The starting design is a 67-residue minibinder that lays its second and third helices, and the loop between them, against a largely helical face of an HNH endonuclease from Bacillales.

Target sequence: MEIMTSYYLAKIRKRLLETEGYYCKACECKVHDEYGVDRNSPTKAHADHIVALANGGNNDLFNFQILCRKCNLRKGKMQDEEFKALIRAEQAYVKQNQKKIEEIRQRYKNKCSCCNELVPQVFTNNLCRECYQRACRRRSYQKAKERRMKNRSKNFD

Starting binder: SKMLEDVIREFGLAFEQPFGARIGYLIAQELGKTNLEDILDIIGEAYNVPEELKEKFEEFKQRYVNQ

The predicted pose of the binder on its target:
């Protein structure tokens, strides 16, 4: 059983979901395993080797856990304890910095009327910096063009 | 993607802040940012880059933005 079939892995995943519930063992987010749901969703349930095969792990049921797709990809071949400590430390950091995180969200609530990007500042006509600068360059070009046409007409009258 | 995981890791090492880059990236994703320079700007905001490290942070950004 060192080479695992897709059927065995799916059987492991479904058994773990039935016995342990629909939660990622690392980040504790709610996961899903339903037909018709996006397979690339960050919350798609995966059966993860607690000890990777490359690190001497096996395919026994007890060497598996449920991880969401996001955590599964991030863990890779990391030691399980190390990975979970990283996730816990990240969650603690987010909790300690909720005010700063919300301040950044609020700063980026301005929407450019041209490109619809969320930006920290808007300029004349509710344009982001890039769209405002482009509009200014376009106006300068048009004024120069109009001057050349006016001078040409004046010279031939 | 793999490149962005490398940027997050390298930021954590360079600025001794293993979590700020991840949080900045998550905020950038929520805001729909796909341009690397915009993502790095939000990472710098989330870290709250000190004045004495701003030049180092700009050099860090240039290493990835010009690639």
């Amino acid at each position: 059983m060192e080479i695992m079939t897709s059927y065995y892995l799916a059987k492991i995943r479904k058994r773990l979901l039935e016995t342990e519930g629909y939660y990622c063992k690392a980040c504790e987010c709610k996961v899903h395993d339903e037909y018709g749901v996006d397979r690339n969703s960050p919350t798609k349930a995966h059966a993860d080797h607690i000890v990777a095969l490359a690190n001497g792990g096996n395919n026994d049921l007890f060497n598996f856990q449920i991880l969401c797709r996001k955590c599964n990809l991030r863990k890779g071949k990391m030691q399980d304890e190390e990975f979970k400590a990283l996730i816990r430390a990240e969650q603690a950091y987010v909790k300690q910095n909720q005010k700063k995180i919300e301040e950044i969200r609020q700063r980026y609530k301005n929407k450019c009327s041209c490109c619809n990007e969320l930006v920290p500042q808007v300029f004349t006509n509710n344009l982001c910096r890039e769209c405002y600068q482009r509009a200014c360059r376009r106006r300068s070009y048009q004024k120069a063009k109009e001057r050349r046409m006016k001078n040409r007409s004046k010279n031939f009258d | 993607s793999k490149m962005l995981e490398d940027v997050i890791r390298e930021f954590g090492l360079a600025f001794e802040q293993p979590f700020g880059a991840r949080i900045g990236y998550l905020i950038a994703q929520e805001l729909g940012k796909t341009n690397l320079e915009d993502i790095l700007d939000i990472i710098g905001e989330a870290y709250n880059v000190p004045e004495e490290l701003k030049e180092k942070f700009e050099e860090f950004k240039q290493r990835y933005v010009n690639q």

On helix 2, F19, I23 and I27 cover a mostly nonpolar stretch running from target A89 and Y93 to I104. Binder L31 and I42 meet target Y108, while R22, E30, K33 and E45 form salt bridges with target E90, R105, E117 and R107, respectively. Residues numbered 70 or higher always belong to the target.

Every structure and every effect on binding described here is predicted by computer, not measured. Each round makes its changes to the incumbent, the best design so far, and is judged against it.

## Round 1: Helix 2 and the following loop

Problem: What do F19→M and E30→Y do to the starting design?

Solution: Predicted binding is much weaker, and both are dropped. F19 lays its ring against target A89, E90 and Y93, and E30 pairs with R105. Methionine gives up the flat ring and tyrosine the charge, but the variant cannot be placed reliably, so its contacts are unknown.

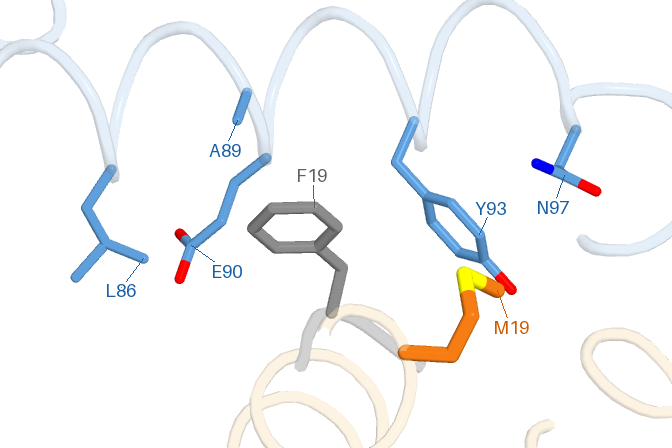
F19→M is overlaid on the earlier pose near target A89, E90 and Y93, with the old side chain gray, the new one orange and target residues blue. Each close-up shows one of several predicted models, with close polar atoms joined by dashes; the description keeps to bonds found in a majority of the models.

## Round 2: Adding polar side chains

Problem: How does the design fare with A14→N, L26→E and L36→D?

Solution: It is expected to be a stronger binder and becomes the incumbent. L26 has no lasting target contact, whereas E26 forms a salt bridge with target K70, despite lying near the like-charged E90. Positions 14 and 36 stay off the interface, so the bridge is a plausible, though unisolated, cause.

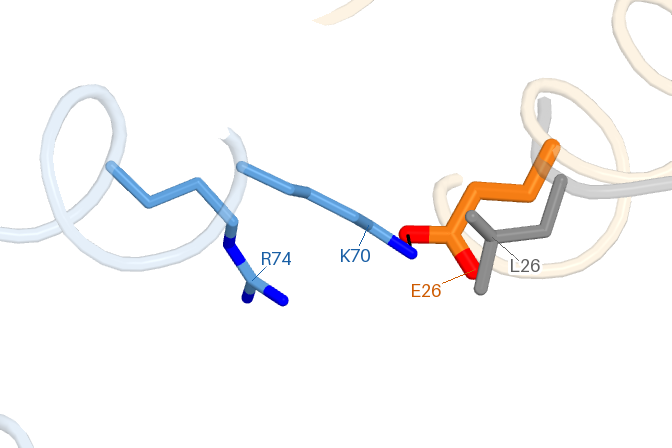
L26→E is shown with target K70 and R74.

## Round 3: Charge and size on helix 2

Problem: What follows from R22→E with I27→V?

Solution: Predicted binding falls sharply, so the incumbent stays. R22 rests against target R74 despite their shared charge, and I27 touches I104. Glutamate might seem a better partner for R74, but together with the smaller valine it yields no trustworthy pose.

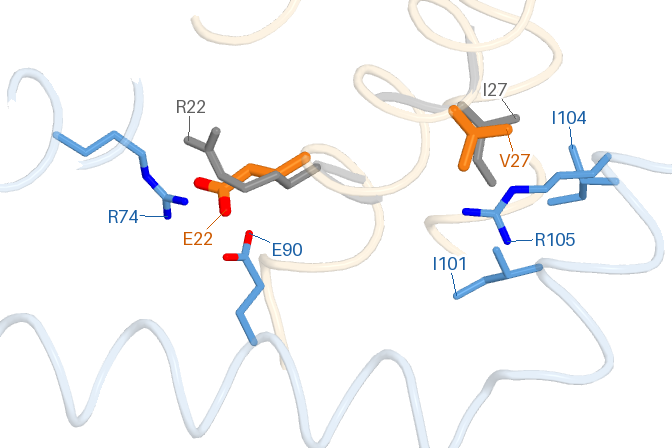
R22→E and I27→V are shown with target R74, E90, I101, I104 and R105.

## Round 4: A ring and a hydroxyl

Problem: What is the effect of I23→F and E45→S?

Solution: The variant is expected to be a weaker binder and is set aside. I23 nestles among target E90, Y93, V94 and I101, where a ring may be too bulky. Serine probably cannot replace E45's reach to I104 and R107. With the new pose uncertain, both explanations are guesses.

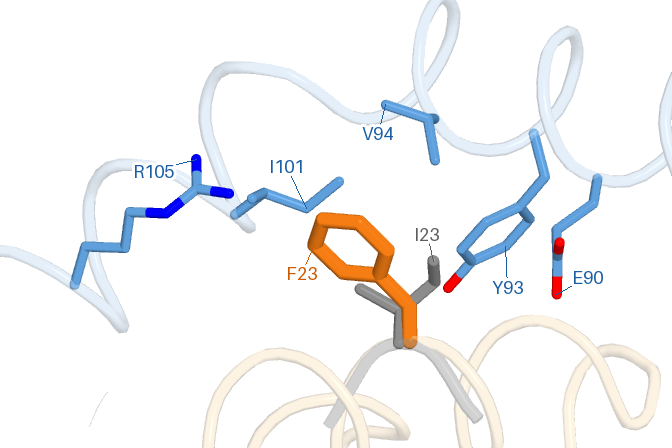
I23→F is shown among target E90, Y93, V94 and I101.

## Round 5: Toward the C terminus

Problem: How do N48→G and F57→Y affect the design?

Solution: Predicted binding is stronger, and both are kept. Loop position 48 only grazes target K100 before and after, and position 57 on helix 4 has no persistent contact. Binder E16 newly touches Y93, but the contacts do not clearly explain the gain.

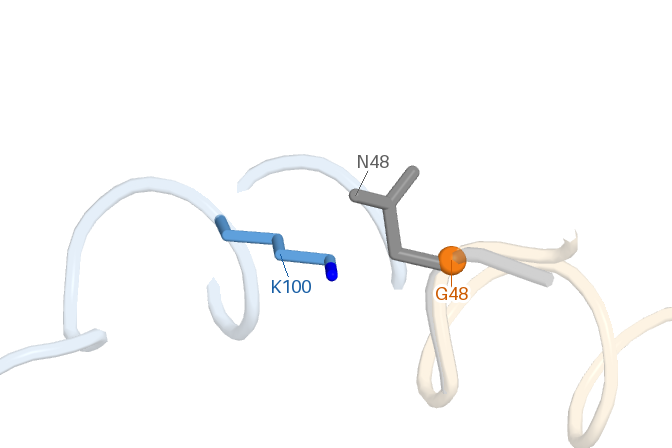
N48→G is shown beside target K100.

## Round 6: Positions 22 and 45

Problem: What happens when R22→E is paired with E45→A?

Solution: Predicted binding is weaker, and neither is kept. E22 leaves target R74 and sits near E90, where the negative charges may repel. A45 still touches I104 but loses the salt bridge to R107. Binder A46 gains a backbone hydrogen bond to Y93, while E16 loses touch with that tyrosine.

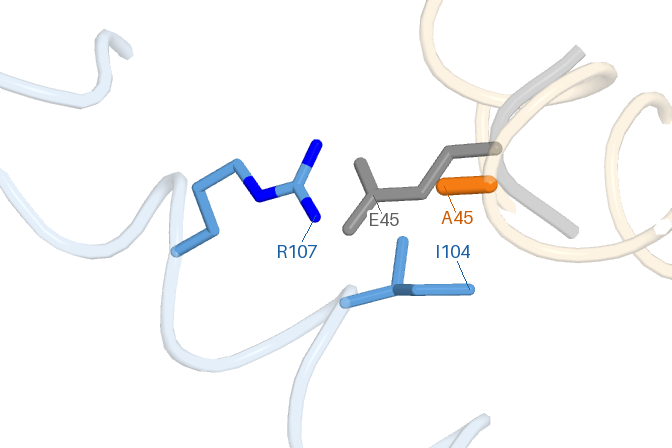
E45→A is shown with target I104 and R107.

## Round 7: Three acidic residues

Problem: What comes of E30→D, D41→N and E45→Q?

Solution: Predicted binding is about the same, and the incumbent stands. The shorter D30 keeps the salt bridge to target R105, and N41 brushes Y108 as D41 does. Q45 trades the R107 salt bridge for hydrogen bonds to R107 and Y108, suggesting that a long, neutral polar side chain can serve here.

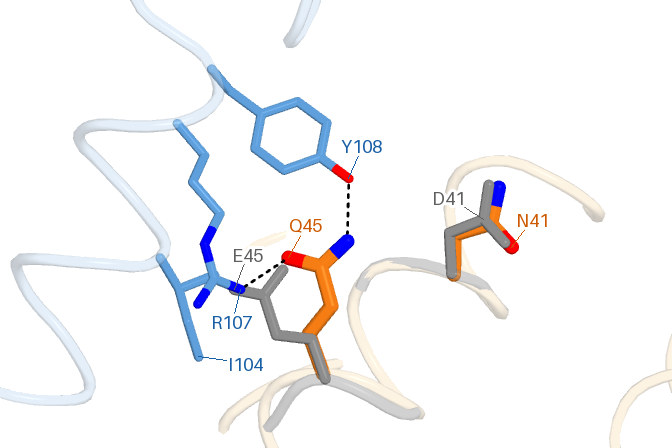
E45→Q and D41→N are shown with target I104, R107 and Y108.

## Round 8: The start of helix 2

Problem: How does the incumbent respond to F15→L and P18→Q?

Solution: The result is expected to be a stronger binder and takes over as incumbent. L15 makes slight contact with target L86, which F15 does not, and position 18 stays clear of the target. Removing a proline might steady the helix that carries F19, though the contacts reveal little.

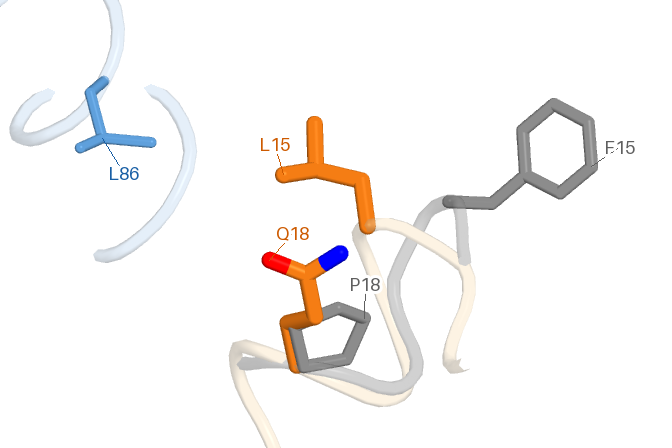
F15→L and P18→Q are shown with target L86.

## Round 9: The connecting loop

Problem: What do L31→V and N35→D bring?

Solution: Predicted binding is essentially unchanged, so neither is adopted. V31 keeps target Y108 but exchanges L118 for K109, and position 35 loses a faint contact with E130. Binder K33 lets go of Y108, E117 and L118, while E45 gains a hydrogen bond to Y108. These shifts may roughly cancel.

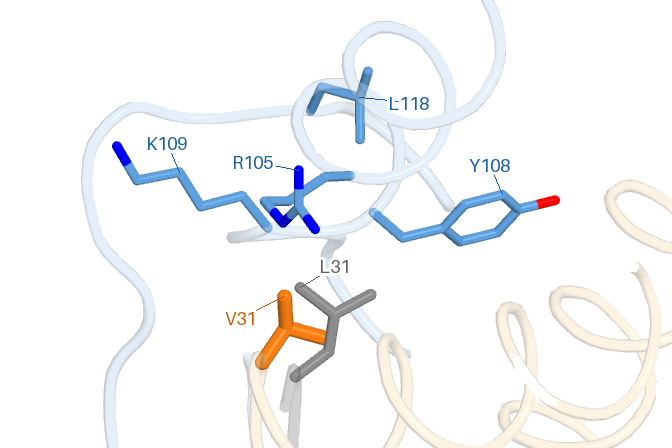
L31→V is shown with target Y108, K109 and L118.

## Round 10: Proline and serine

Problem: What is the result of E30→P with T34→S in the same loop?

Solution: Predicted binding is stronger, making this the new incumbent. P30 gives up the salt bridge to target R105, and position 34 moves from skimming E117 to skimming P120. Binder L31 now reaches P120, G32 forms a backbone hydrogen bond with L118, and K33 trades Y108 and L118 for C128. Proline may favor a better-fitting loop shape, although serine could contribute.

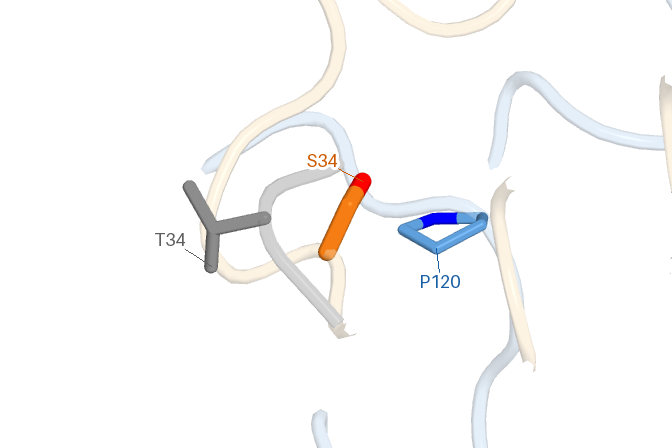
T34→S is shown near target P120, with the old binder overlaid on the new pose.

## Round 11: Exchanging basic residues

Problem: How do R22→K and K33→R compare with the incumbent?

Solution: The variant is expected to be a far weaker binder and is discarded. R22 lies against target R74, while K33 touches C128 and forms salt bridges with E117 and E130. Both charges are preserved, yet no dependable pose emerges, hinting that shape matters at one or both sites.

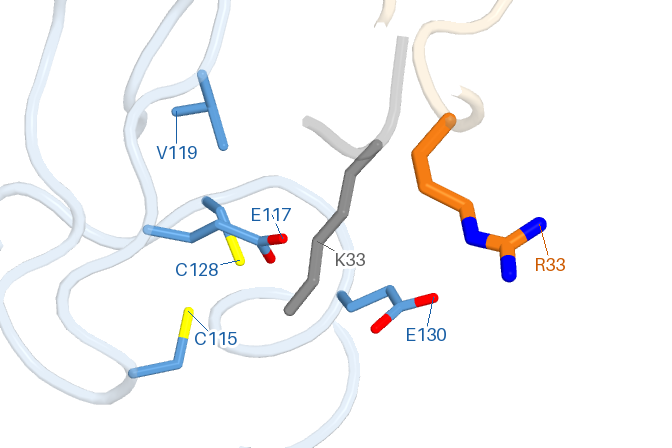
K33→R is overlaid on the earlier pose near target E117, C128 and E130.

## Round 12: Along helix 3

Problem: What follows from D38→L and E45→D?

Solution: Predicted binding weakens, and the incumbent remains. D38 touches target P120, hydrogen-bonds to Q121 and pairs with R129. Leucine cannot make those polar bonds and meets Y108 and K111 instead. The shorter D45 retains its bonds to R107 and Y108 but no longer reaches I104. The pose shifts, and binder L31 loses L118 and P120.

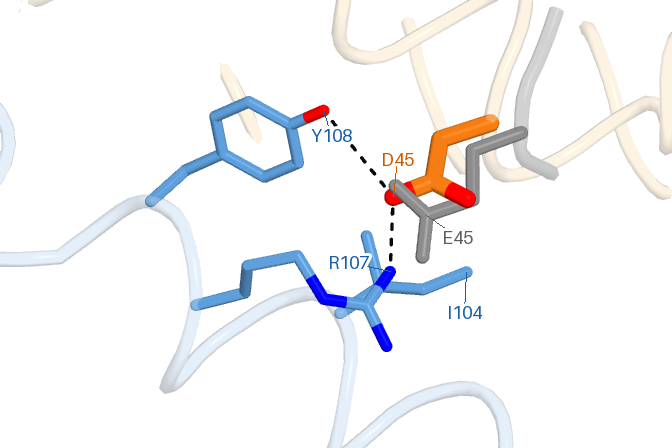
E45→D is shown with target I104, R107 and Y108.

## Round 13: Positions 27 and 41

Problem: What happens with I27→V alongside D41→N?

Solution: Predicted binding is much weaker, so both are rejected. V27 keeps target R105 but loses I104, and the binder's loop loses its contact with P120, its backbone bond to L118 and its contact with C128. Position 41 still just brushes Y108. Since D41→N is tolerated in round 7, the smaller valine is the likelier cause.

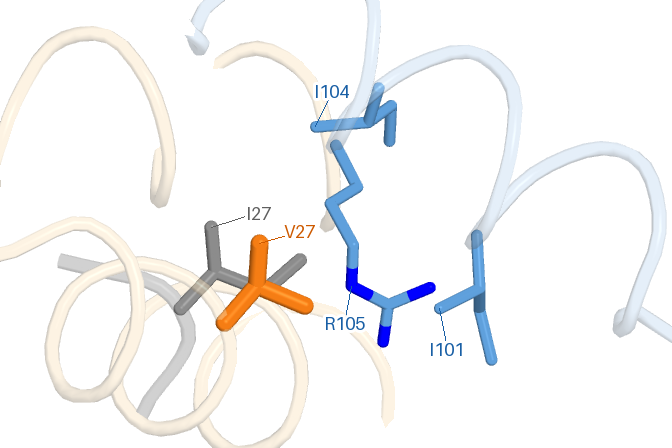
I27→V is shown with target I101, I104 and R105.

## Round 14: Positions 19 and 26

Problem: How does the design fare with F19→M and E26→Y?

Solution: It is expected to be a much weaker binder, and the incumbent holds. M19 keeps target A89, E90 and Y93 but loses L86. Y26 rests against R74, with a backbone hydrogen bond to K70 in place of the salt bridge. The binder shifts and I27 leaves I104. Losing the ring, the charge or both could be responsible.

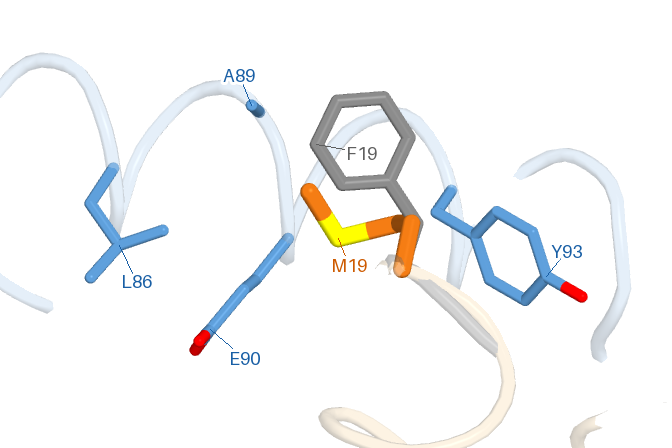
F19→M is shown with target L86, A89, E90 and Y93, with the old binder overlaid on the new pose.

## Round 15: Restoring starting residues

Problem: What do L15→F, Q18→P and Y57→F do together?

Solution: Predicted binding drops steeply, and the reversions are not kept. Of these positions, only L15 touches the target, lightly at L86, and the variant has no reliable pose. The effect may be indirect, perhaps through the binder's own fold.

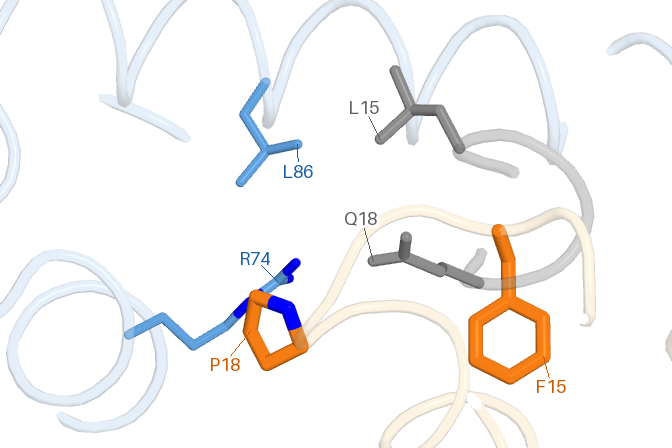
L15→F and Q18→P are overlaid on the earlier pose with target R74 and L86.

## Round 16: Positions 16 and 19

Problem: What is the effect of E16→N with F19→W?

Solution: Predicted binding is far weaker, leaving the incumbent in place. N16 still touches target Y93, and W19 meets the same residues as F19. However, the pose shifts, separating binder R22 from R74 and E26 from K70. The larger ring may push the helix out of position.

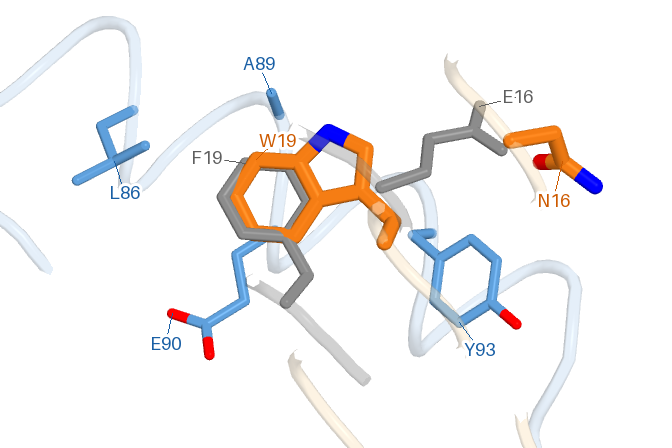
F19→W and E16→N are shown with target L86, A89, E90 and Y93.

## Round 17: Two glutamates

Problem: What comes of E26→D and E45→K?

Solution: This variant is expected to be a much weaker binder and is not retained. Aspartate shortens the reach toward target K70, and lysine puts a positive charge where E45 pairs with R107. Repulsion is plausible, but the pose is too uncertain to show it.

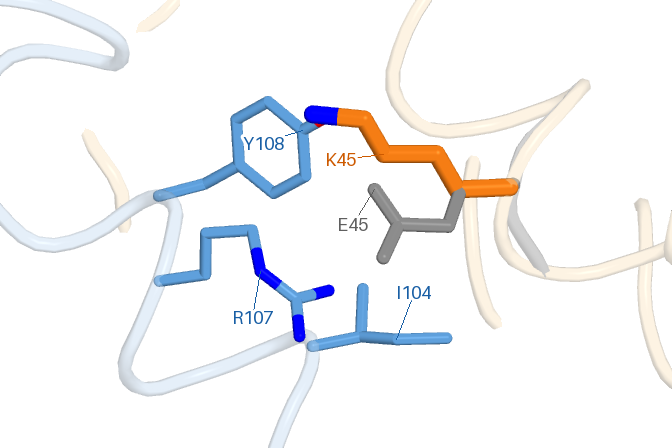
E45→K is overlaid on the earlier pose near target I104, R107 and Y108.

## Round 18: Across helices 2 and 3

Problem: How do I27→E, D38→W and I42→V affect the design?

Solution: Predicted binding is much weaker, and none is kept. The binder adopts a different pose. E27 loses target I104 and R105, W38 leaves P120, Q121 and R129 for L86 and E90, and V42 moves from Y108 to E90. A charge at a nonpolar site and a bulky ring at a polar one probably disfavor the original fit.

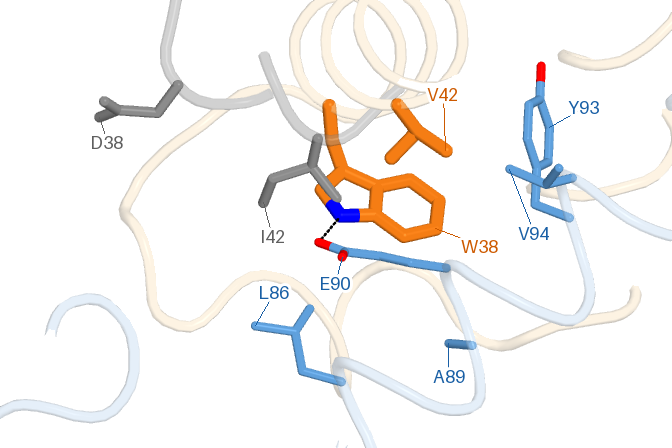
D38→W and I42→V are shown with target L86, E90 and Y93, with the old binder overlaid on the new pose.

## The final design

The best design is the one from round 10, carrying A14→N, F15→L, P18→Q, L26→E, E30→P, T34→S, L36→D, N48→G and F57→Y. Its interface is modelled with confidence, and it is expected to be a much stronger binder than the start.

Final binder: SKMLEDVIREFGLNLEQQFGARIGYEIAQPLGKSNDEDILDIIGEAYGVPEELKEKYEEFKQRYVNQ

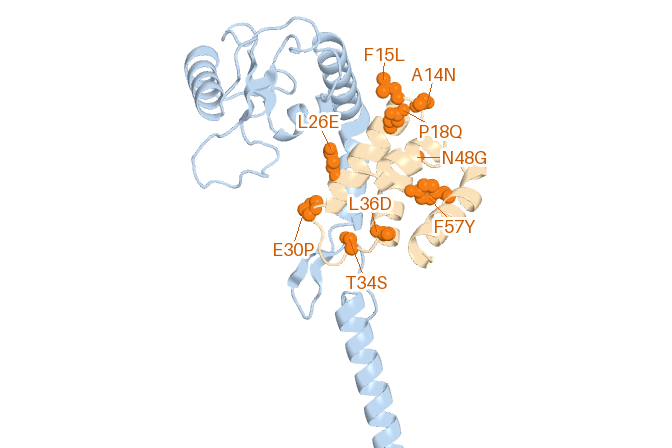
The final complex shows the target in pale blue, the binder in pale orange and side chains that differ from the start as orange spheres.

## What this target wants

Because changes come in groups, preferences at single positions are inferences. The predictions favor a closely fitted nonpolar strip on the binder: F19 against target L86, A89 and Y93, I23 against Y93 and I101, I27 against I104, and I42 against Y108.

Around that strip, they favor glutamate at 26 for target K70, arginine at 22 beside R74, lysine at 33 for E117 and E130, and aspartate at 38 for Q121 and R129. Position 45 suits a long polar side chain, glutamate or perhaps glutamine, that reaches I104, R107 and Y108. The preferred loop has P30 and S34, with L31 and G32 meeting target L118, even at the cost of the R105 salt bridge. L15, Q18, G48 and Y57 also accompany predicted gains despite little or no target contact.

The predictions argue against resizing the nonpolar side chains at 19, 23 and 27, replacing R22, putting a charge at 27 or a hydrophobic residue at 38, and making 45 short or positive. Even swaps that preserve charge or hydrophobicity call for care.